Editing a minibinder against Solitalea DinB

The target was the damage-inducible protein DinB from Solitalea.

Target sequence: MDILHHQYDLVKDSRQVVLHYCSAMTDEHFNVPVNNFGRGSIKTTLLHVCNTYLYWLSQFALNKEETFYQPDDINSVVDLTACFLKADEVVVEFLNAFKDPEEIITGYVSLYETNYDFGVLKLFTHVITHEFHHKGQVMSMGRILGYTPPDADILRF

Starting binder sequence: SNEEKLKKLKRMWARILKLMEEAIRLIKNEEDVEQSLILWVEVKVGKRLFLKLAKEIGQDEMAEKMKKIHAEFMEKFEELLEEYIEANQ

This is the structural model for those sequences.
């Protein structure tokens, strides 16, 4: 499973660019809803990313009872950084617990009140690509608010 | 029942105080700064859930005490974090 750990390291490296970008914003801009980008503000969008790691990898796959973060828990980018540090621990635990990327995990999904079967690789791919989907939204929100986005791709020049 | 909820509220109180103590210890001793940050946010989550339950069962005095203790904790932790950053730049 070393390759998936290394892949996650690349995801974290890109995330640091995004977190640094957000750290230069005023509190007002970090919190203000921007357009109809689905999750409201930059803060709530990034918090949703973090909670998605916790939901799929900890609650669904590792079968843990999770308490998810809410916007009122987050005052600054430092708080978000701490939330992602927890998500990183969850990712490492998930990848250590499920060594076979083709293994199928059965978990309960409360929204649909039934069990679902998902592969380890599919779950991992879901959460990291979900982060990149919302990263794009965050960069667009920042541009609209007047902050020129940096290059946050995996391949940066 | 309200009696059961009050017992839960008291357990949450004790847990939040333990998380505060451990977060302070880890950052102050520089033993595990990343874990101290995780605990710091978990204190905020715990406070939110505590205040929600306290409001639900009319425990306004406990809610105000928790807000005050939490504010004191946040001030102390932020001081220690700033000291850590300056010492480790």
């Amino acid at each position: 499973m070393d390759i998936l750990h290394h892949q996650y390291d690349l995801v974290k490296d890109s995330r640091q660019v995004v977190l640094h970008y957000c750290s230069a914003m005023t509190d007002e801009h970090f919190n203000v809803p921007v357009n109809n980008f689905g999750r409201g503000s930059i803060k709530t969008t990034l918090l949703h990313v973090c909670n998605t790691y916790l939901y799929w990898l900890s609650q669904f796959a590792l079968n843990k009872e999770e308490t998810f973060y809410q916007p009122d828990d987050i005052n600054s980018v430092v708080d978000l950084t701490a939330c992602f540090l927890k998500a990183d621990e969850v990712v490492v635990e998930f990848l250590n617990a499920f060594k076979d990327p083709e293994e199928i995990i059965t978990g309960y999904v409360s929204l649909y009140e039934t069990n679902y079967d998902f592969g380890v690789l599919k779950l991992f791919t879901h959460v990291i690509t979900h982060e990149f989907h919302h990263k794009g939204q965050v960069m667009s929100m920042g541009r609209i608010l007047g902050y020129t986005p940096p290059d946050a791709d995996i391949l940066r020049f | 029942s309200n009696e059961e909820k009050l017992k839960k509220l008291k357990r949450m109180w004790a847990r939040i105080l333990k998380l505060m103590e451990e977060a302070i210890r880890l950052i102050k001793n520089e033993e595990d700064v990343e874990q101290s940050l995780i605990l710091w946010v978990e204190v905020k989550v715990g406070k939110r859930l505590f205040l929600k339950l306290a409001k639900e069962i009319g425990q306004d005095e406990m809610a105000e005490k928790m807000k005050k203790i939490h504010a004191e904790f946040m001030e102390k932790f932020e001081e220690l974090l700033e000291e850590y950053i300056e010492a480790n730049q």

All structures and binding outcomes here were predicted by computation, and none was measured in an assay.

Trial 1 made E34D+L37Y+V45L on helix 2 of the starting binder. E34 and L37 had rested against target L85, and V45 against target Y69 and D73. The modelled interface deteriorated sharply, and the starting design remained the running best. The variant could not be placed on the target with confidence. The larger side chains at 37 and 45 may have crowded the contact surface, but no single edit could be blamed.

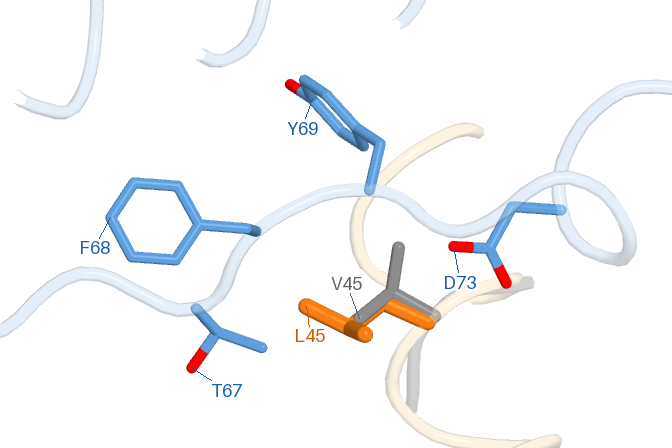
V45L laid onto the earlier design's pose, with the old side chain gray, the new one orange, and target T67, F68, Y69 and D73 blue. In every panel, a dashed line is a polar contact in that particular model; a bond that most other predictions lack is treated as absent in the text.

Trial 2 reversed a charge on binder helix 3 with E83K, where the glutamate had no lasting contact with the target. The modelled interface was essentially unchanged, and the edit was not kept. The lysine made no lasting contact either, which probably explained why either charge was tolerated.

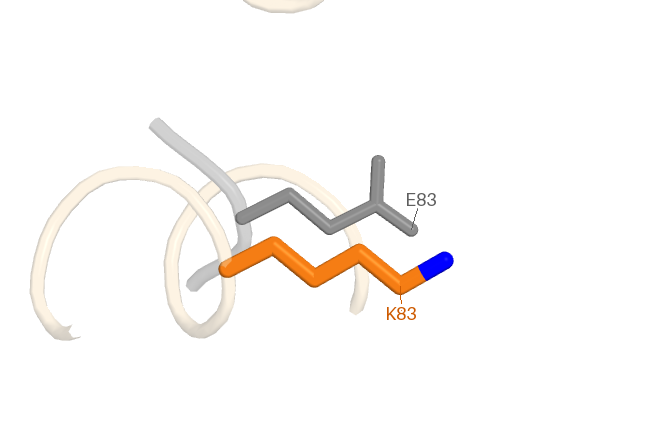
E83K on the binder, with no target residue near enough to draw.

Trial 3 combined Q35M+K44A+R48H. Binder Q35 had grazed target E89, while K44 had a hydrogen bond to target N75 and a salt bridge to D79. Binder R48 had hydrogen-bonded to the backbone of target F68, lain against Q70 and formed a salt bridge with D73. The modelled interface deteriorated severely, and the edits were dropped. No reliable pose emerged. Removing two positive charges that faced target aspartates was a plausible cause.

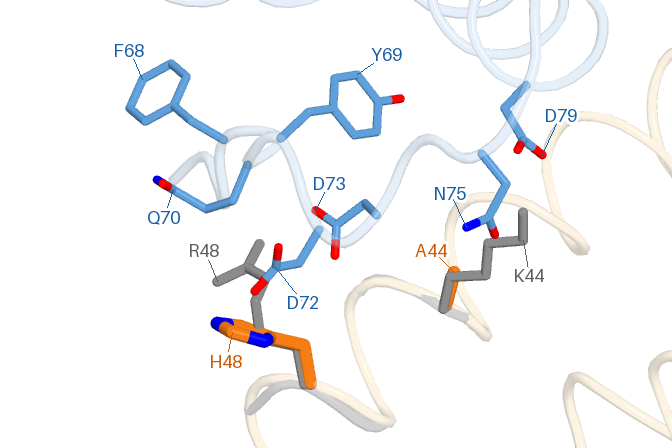
R48H and K44A laid onto the earlier design's pose, with target F68, Q70, D73, N75 and D79 among the residues drawn.

Trial 4 applied R48H alone, replacing the arginine that engaged target F68, Q70 and D73. This was enough for a large deterioration of the modelled interface, so the running best stayed as it was. The binder again had no dependable placement. Histidine is shorter than arginine and mostly uncharged at neutral pH, so it probably could not both reach the target backbone and pair with the aspartate.

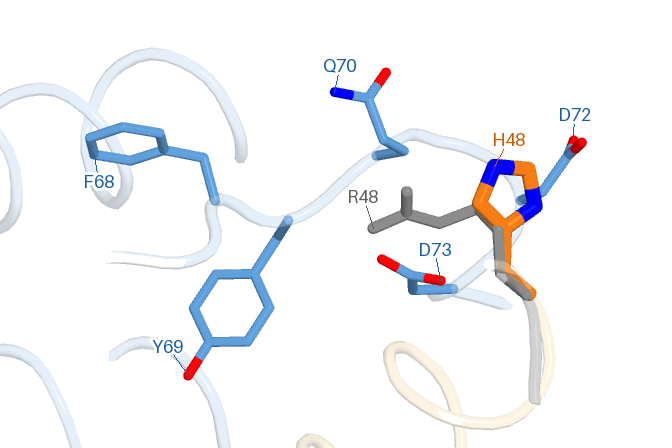
R48H laid onto the earlier design's pose, beside target F68, Y69, Q70, D72 and D73.

Trial 5 was V45A, which trimmed the binder valine lying against target Y69 and D73. The modelled interface deteriorated, and valine was retained. The pose was too uncertain to assign new contacts. Alanine's single methyl group likely covered too little of the target tyrosine's ring.

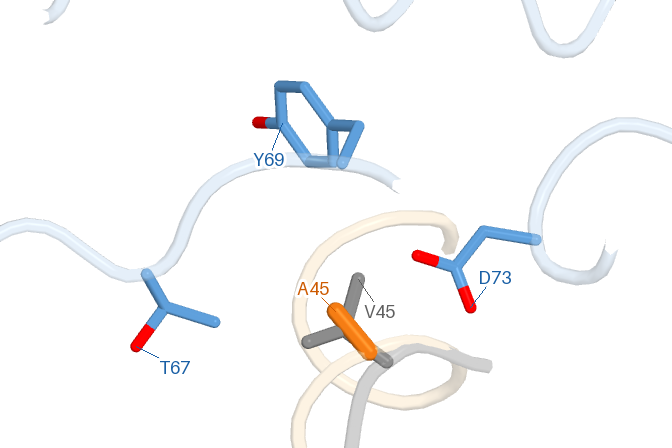
V45A with target T67, Y69 and D73.

Trial 6 made H70N on binder helix 3, where the histidine had no consistent target partner. The modelled interface improved, and this variant became the running best. The asparagine had no consistent partner either, so the contacts did not explain the gain.

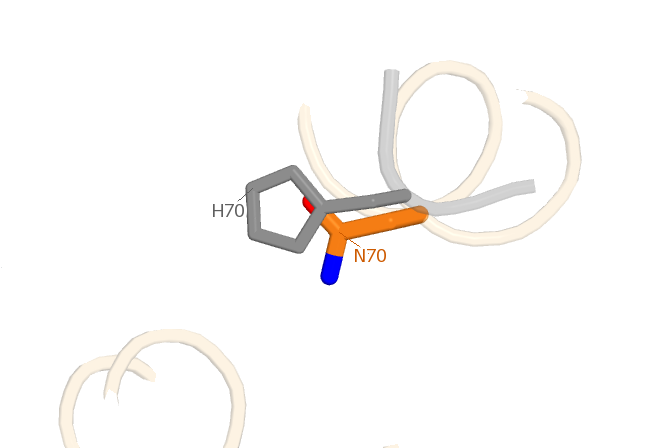
H70N on the binder, with no target residue within drawing range.

Trial 7 added R15K+W40R+K44R. In the running best, binder R15 on helix 1 had no stable target contact, W40 hydrogen-bonded to target D79, and K44 reached both target N75 and D79. The modelled interface improved, and all three edits were carried forward.

K15 still had no stable contact, but R40 formed a salt bridge with target D79. R44 kept its own bridge to D79 and leaned on target D73, without the hydrogen bond to N75. Elsewhere, binder I38 gained contact with target A82, and binder E42 a hydrogen bond to target Y69. A second positive charge beside D79 may have helped, although W40R was never tested alone.

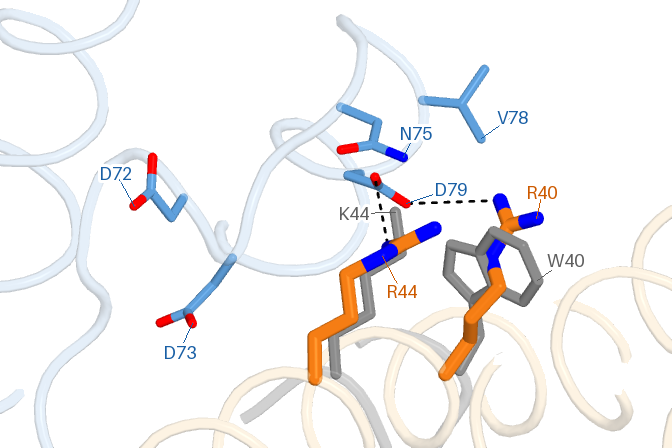
K44R and W40R with target D72, D73, N75, V78 and D79.

Trial 8 made R44K+L49V+E72D. Binder R44 had contacted target D73 and D79, L49 had sat against target T67, and E72 on helix 3 had no regular partner. With these edits the modelled interface improved, giving a new running best.

The restored K44 regained the hydrogen bond to target N75 while keeping the D73 contact and the D79 salt bridge. V49 only brushed target T67, and binder D72 found no regular partner. The contacts that I38 and E42 had gained in trial 7 disappeared. Lysine may have fitted better between N75 and D79, but its share of the gain could not be separated from the other edits.

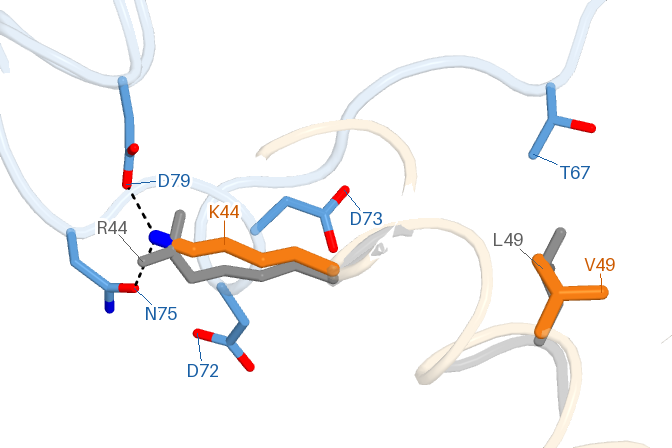
R44K and L49V with target T67, D72, D73, N75 and D79.

Trial 9 introduced R40H+V45L+R48H. Binder R40 had paired with target D79, V45 had nestled against target T67, Y69 and D73, and R48 had held target F68, Q70 and D73. A steep deterioration of the modelled interface followed, and none of the edits was kept. There was no trustworthy pose to inspect. Both histidines probably gave up salt bridges, and because R48H had been damaging alone, the trial said little about the other two edits.

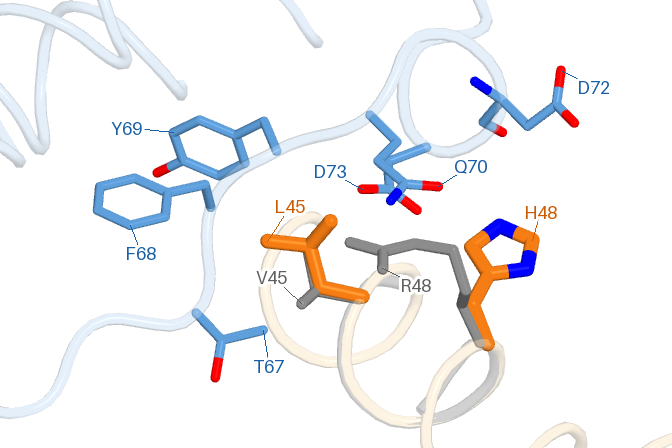
V45L and R48H laid onto the earlier design's pose, with target T67, F68, Y69, Q70, D72 and D73.

Trial 10 tested Q35R+V41N+R48K. Binder Q35 had lightly touched target E89, V41 had pressed against target Y69 and D79, and R48 had spanned target F68, Q70 and D73. The modelled interface deteriorated greatly, and the running best was retained. The variant's placement was uncertain. Lysine preserves the charge at 48 but lacks arginine's reach and its broad array of hydrogen-bond donors, while asparagine at 41 puts a polar amide where a nonpolar group had met the tyrosine. Either could have contributed, as could Q35R.

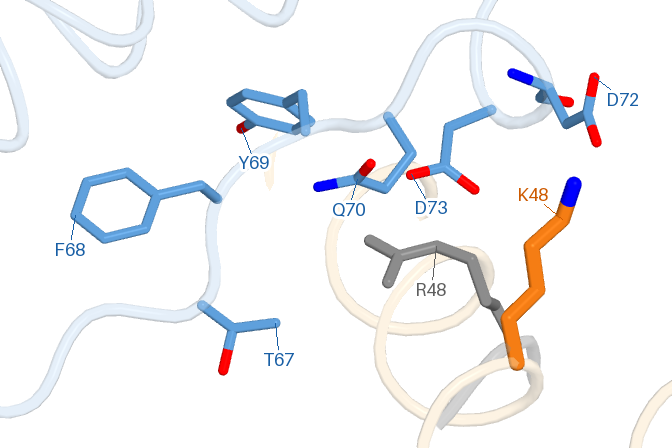
R48K with target T67, F68, Y69, Q70, D72 and D73.

Trial 11 made the single edit R48Y at the arginine contacting target F68, Q70 and D73. The modelled interface deteriorated heavily, and the edit was discarded. No convincing pose was found. Tyrosine is large and can donate a hydrogen bond, but it has no positive charge to offer D73, which suggested that size and polarity were not enough here.

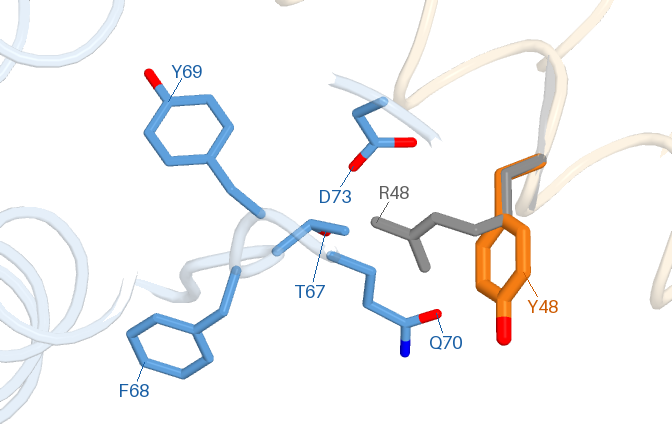
R48Y laid onto the earlier design's pose, next to target T67, F68, Y69, Q70 and D73.

Trial 12 was K65E, a charge reversal on binder helix 3 at a lysine with no persistent target contact. The modelled interface held about level, and the edit was not adopted. The glutamate also lacked a persistent contact, so the charge there seemed to matter little.

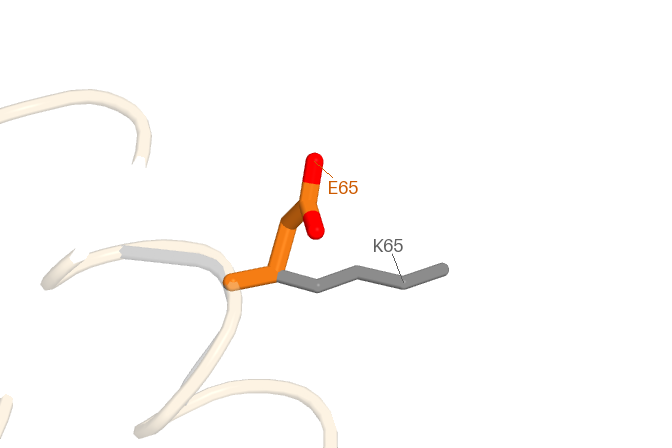
K65E on the binder, with no target residue close enough to show.

Trial 13 made E42S, shortening a binder glutamate that only skimmed target K86. The modelled interface deteriorated, so E42 stayed. The serine had no sustained contact with the target. Opposite charges attract even without a close salt bridge, and losing that attraction to K86 may have been the cost.

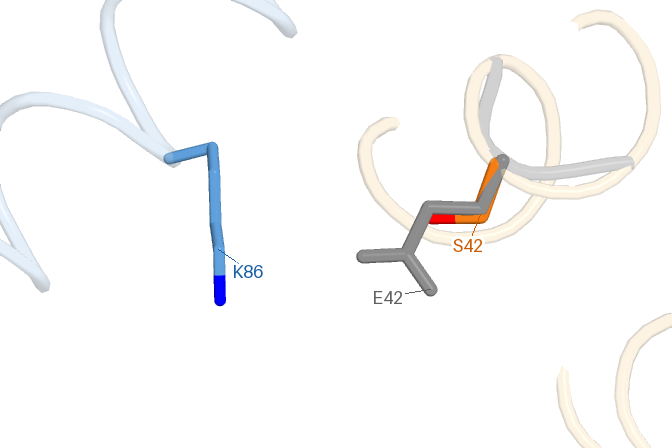
E42S with target K86.

Trial 14 placed an aromatic ring near the start of binder helix 2 with E34Y, where the glutamate had lain against target L85. The result was a deterioration of the modelled interface, and the edit was left out. The tyrosine also lay against L85, so the contacts gave no clear reason. The extra bulk or the lost charge may have been responsible.

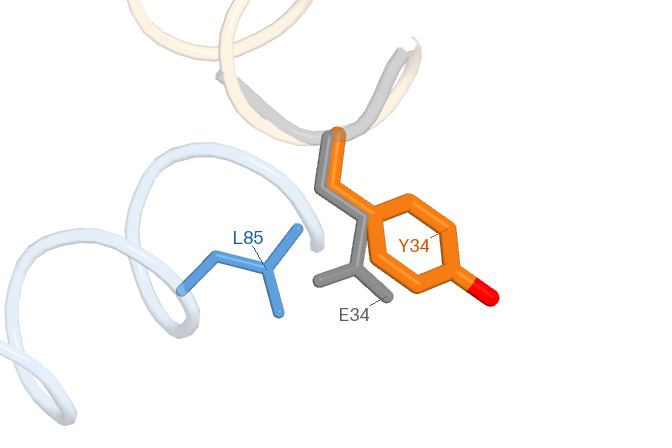
E34Y with target L85.

Trial 15 applied Q35N to the binder glutamine that just reached target E89. The modelled interface deteriorated, and the running best kept its glutamine. Asparagine, with the same amide on a chain one carbon shorter, made the same faint contact. It is less favorable in helices, which offered a possible explanation where the contacts offered none.

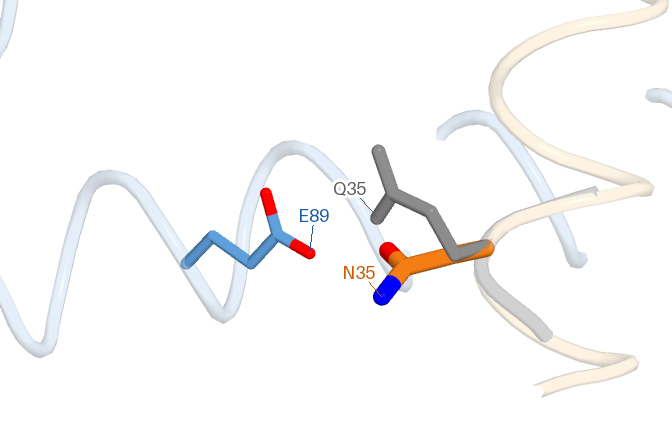
Q35N with target E89.

The best design overall came from trial 8 and carried R15K+W40R+L49V+H70N+E72D, with position 44 back at its original lysine. Its modelled interface was greatly improved over the start and was predicted with confidence.

Final binder sequence: SNEEKLKKLKRMWAKILKLMEEAIRLIKNEEDVEQSLILRVEVKVGKRVFLKLAKEIGQDEMAEKMKKINADFMEKFEELLEEYIEANQ

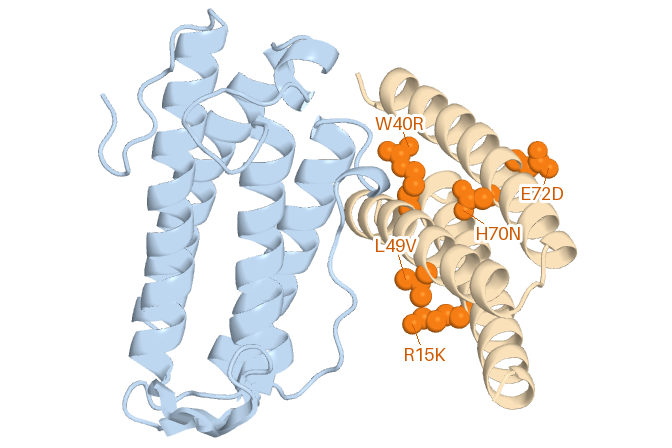
The whole final complex, with the target pale blue, the binder pale orange and the side chains that differ from the start as orange spheres.

The predictions favored a binder whose helix 2 presented positive charges to target D73 and D79. Binder position 48 called for arginine, which combined a salt bridge to target D73, a hydrogen bond to the F68 backbone and contact with Q70. Histidine and tyrosine each fared far worse there, as did a combination containing lysine. The favored design also had R40 and K44 sharing target D79, with K44 reaching N75, although the evidence for both came from combined edits.

Beside these charges, the predictions favored aliphatic packing: binder V41 and V45 against target Y69, L37 against target V78, and I38 against target L85 and K86. At the edges they preferred binder E34 to tyrosine, Q35 to asparagine and E42 to serine. They argued against replacing R48, shrinking V45 or assuming that a faint contact was free to change. Away from the interface, they tolerated charge reversals at binder positions 65 and 83 and favored asparagine over histidine at 70.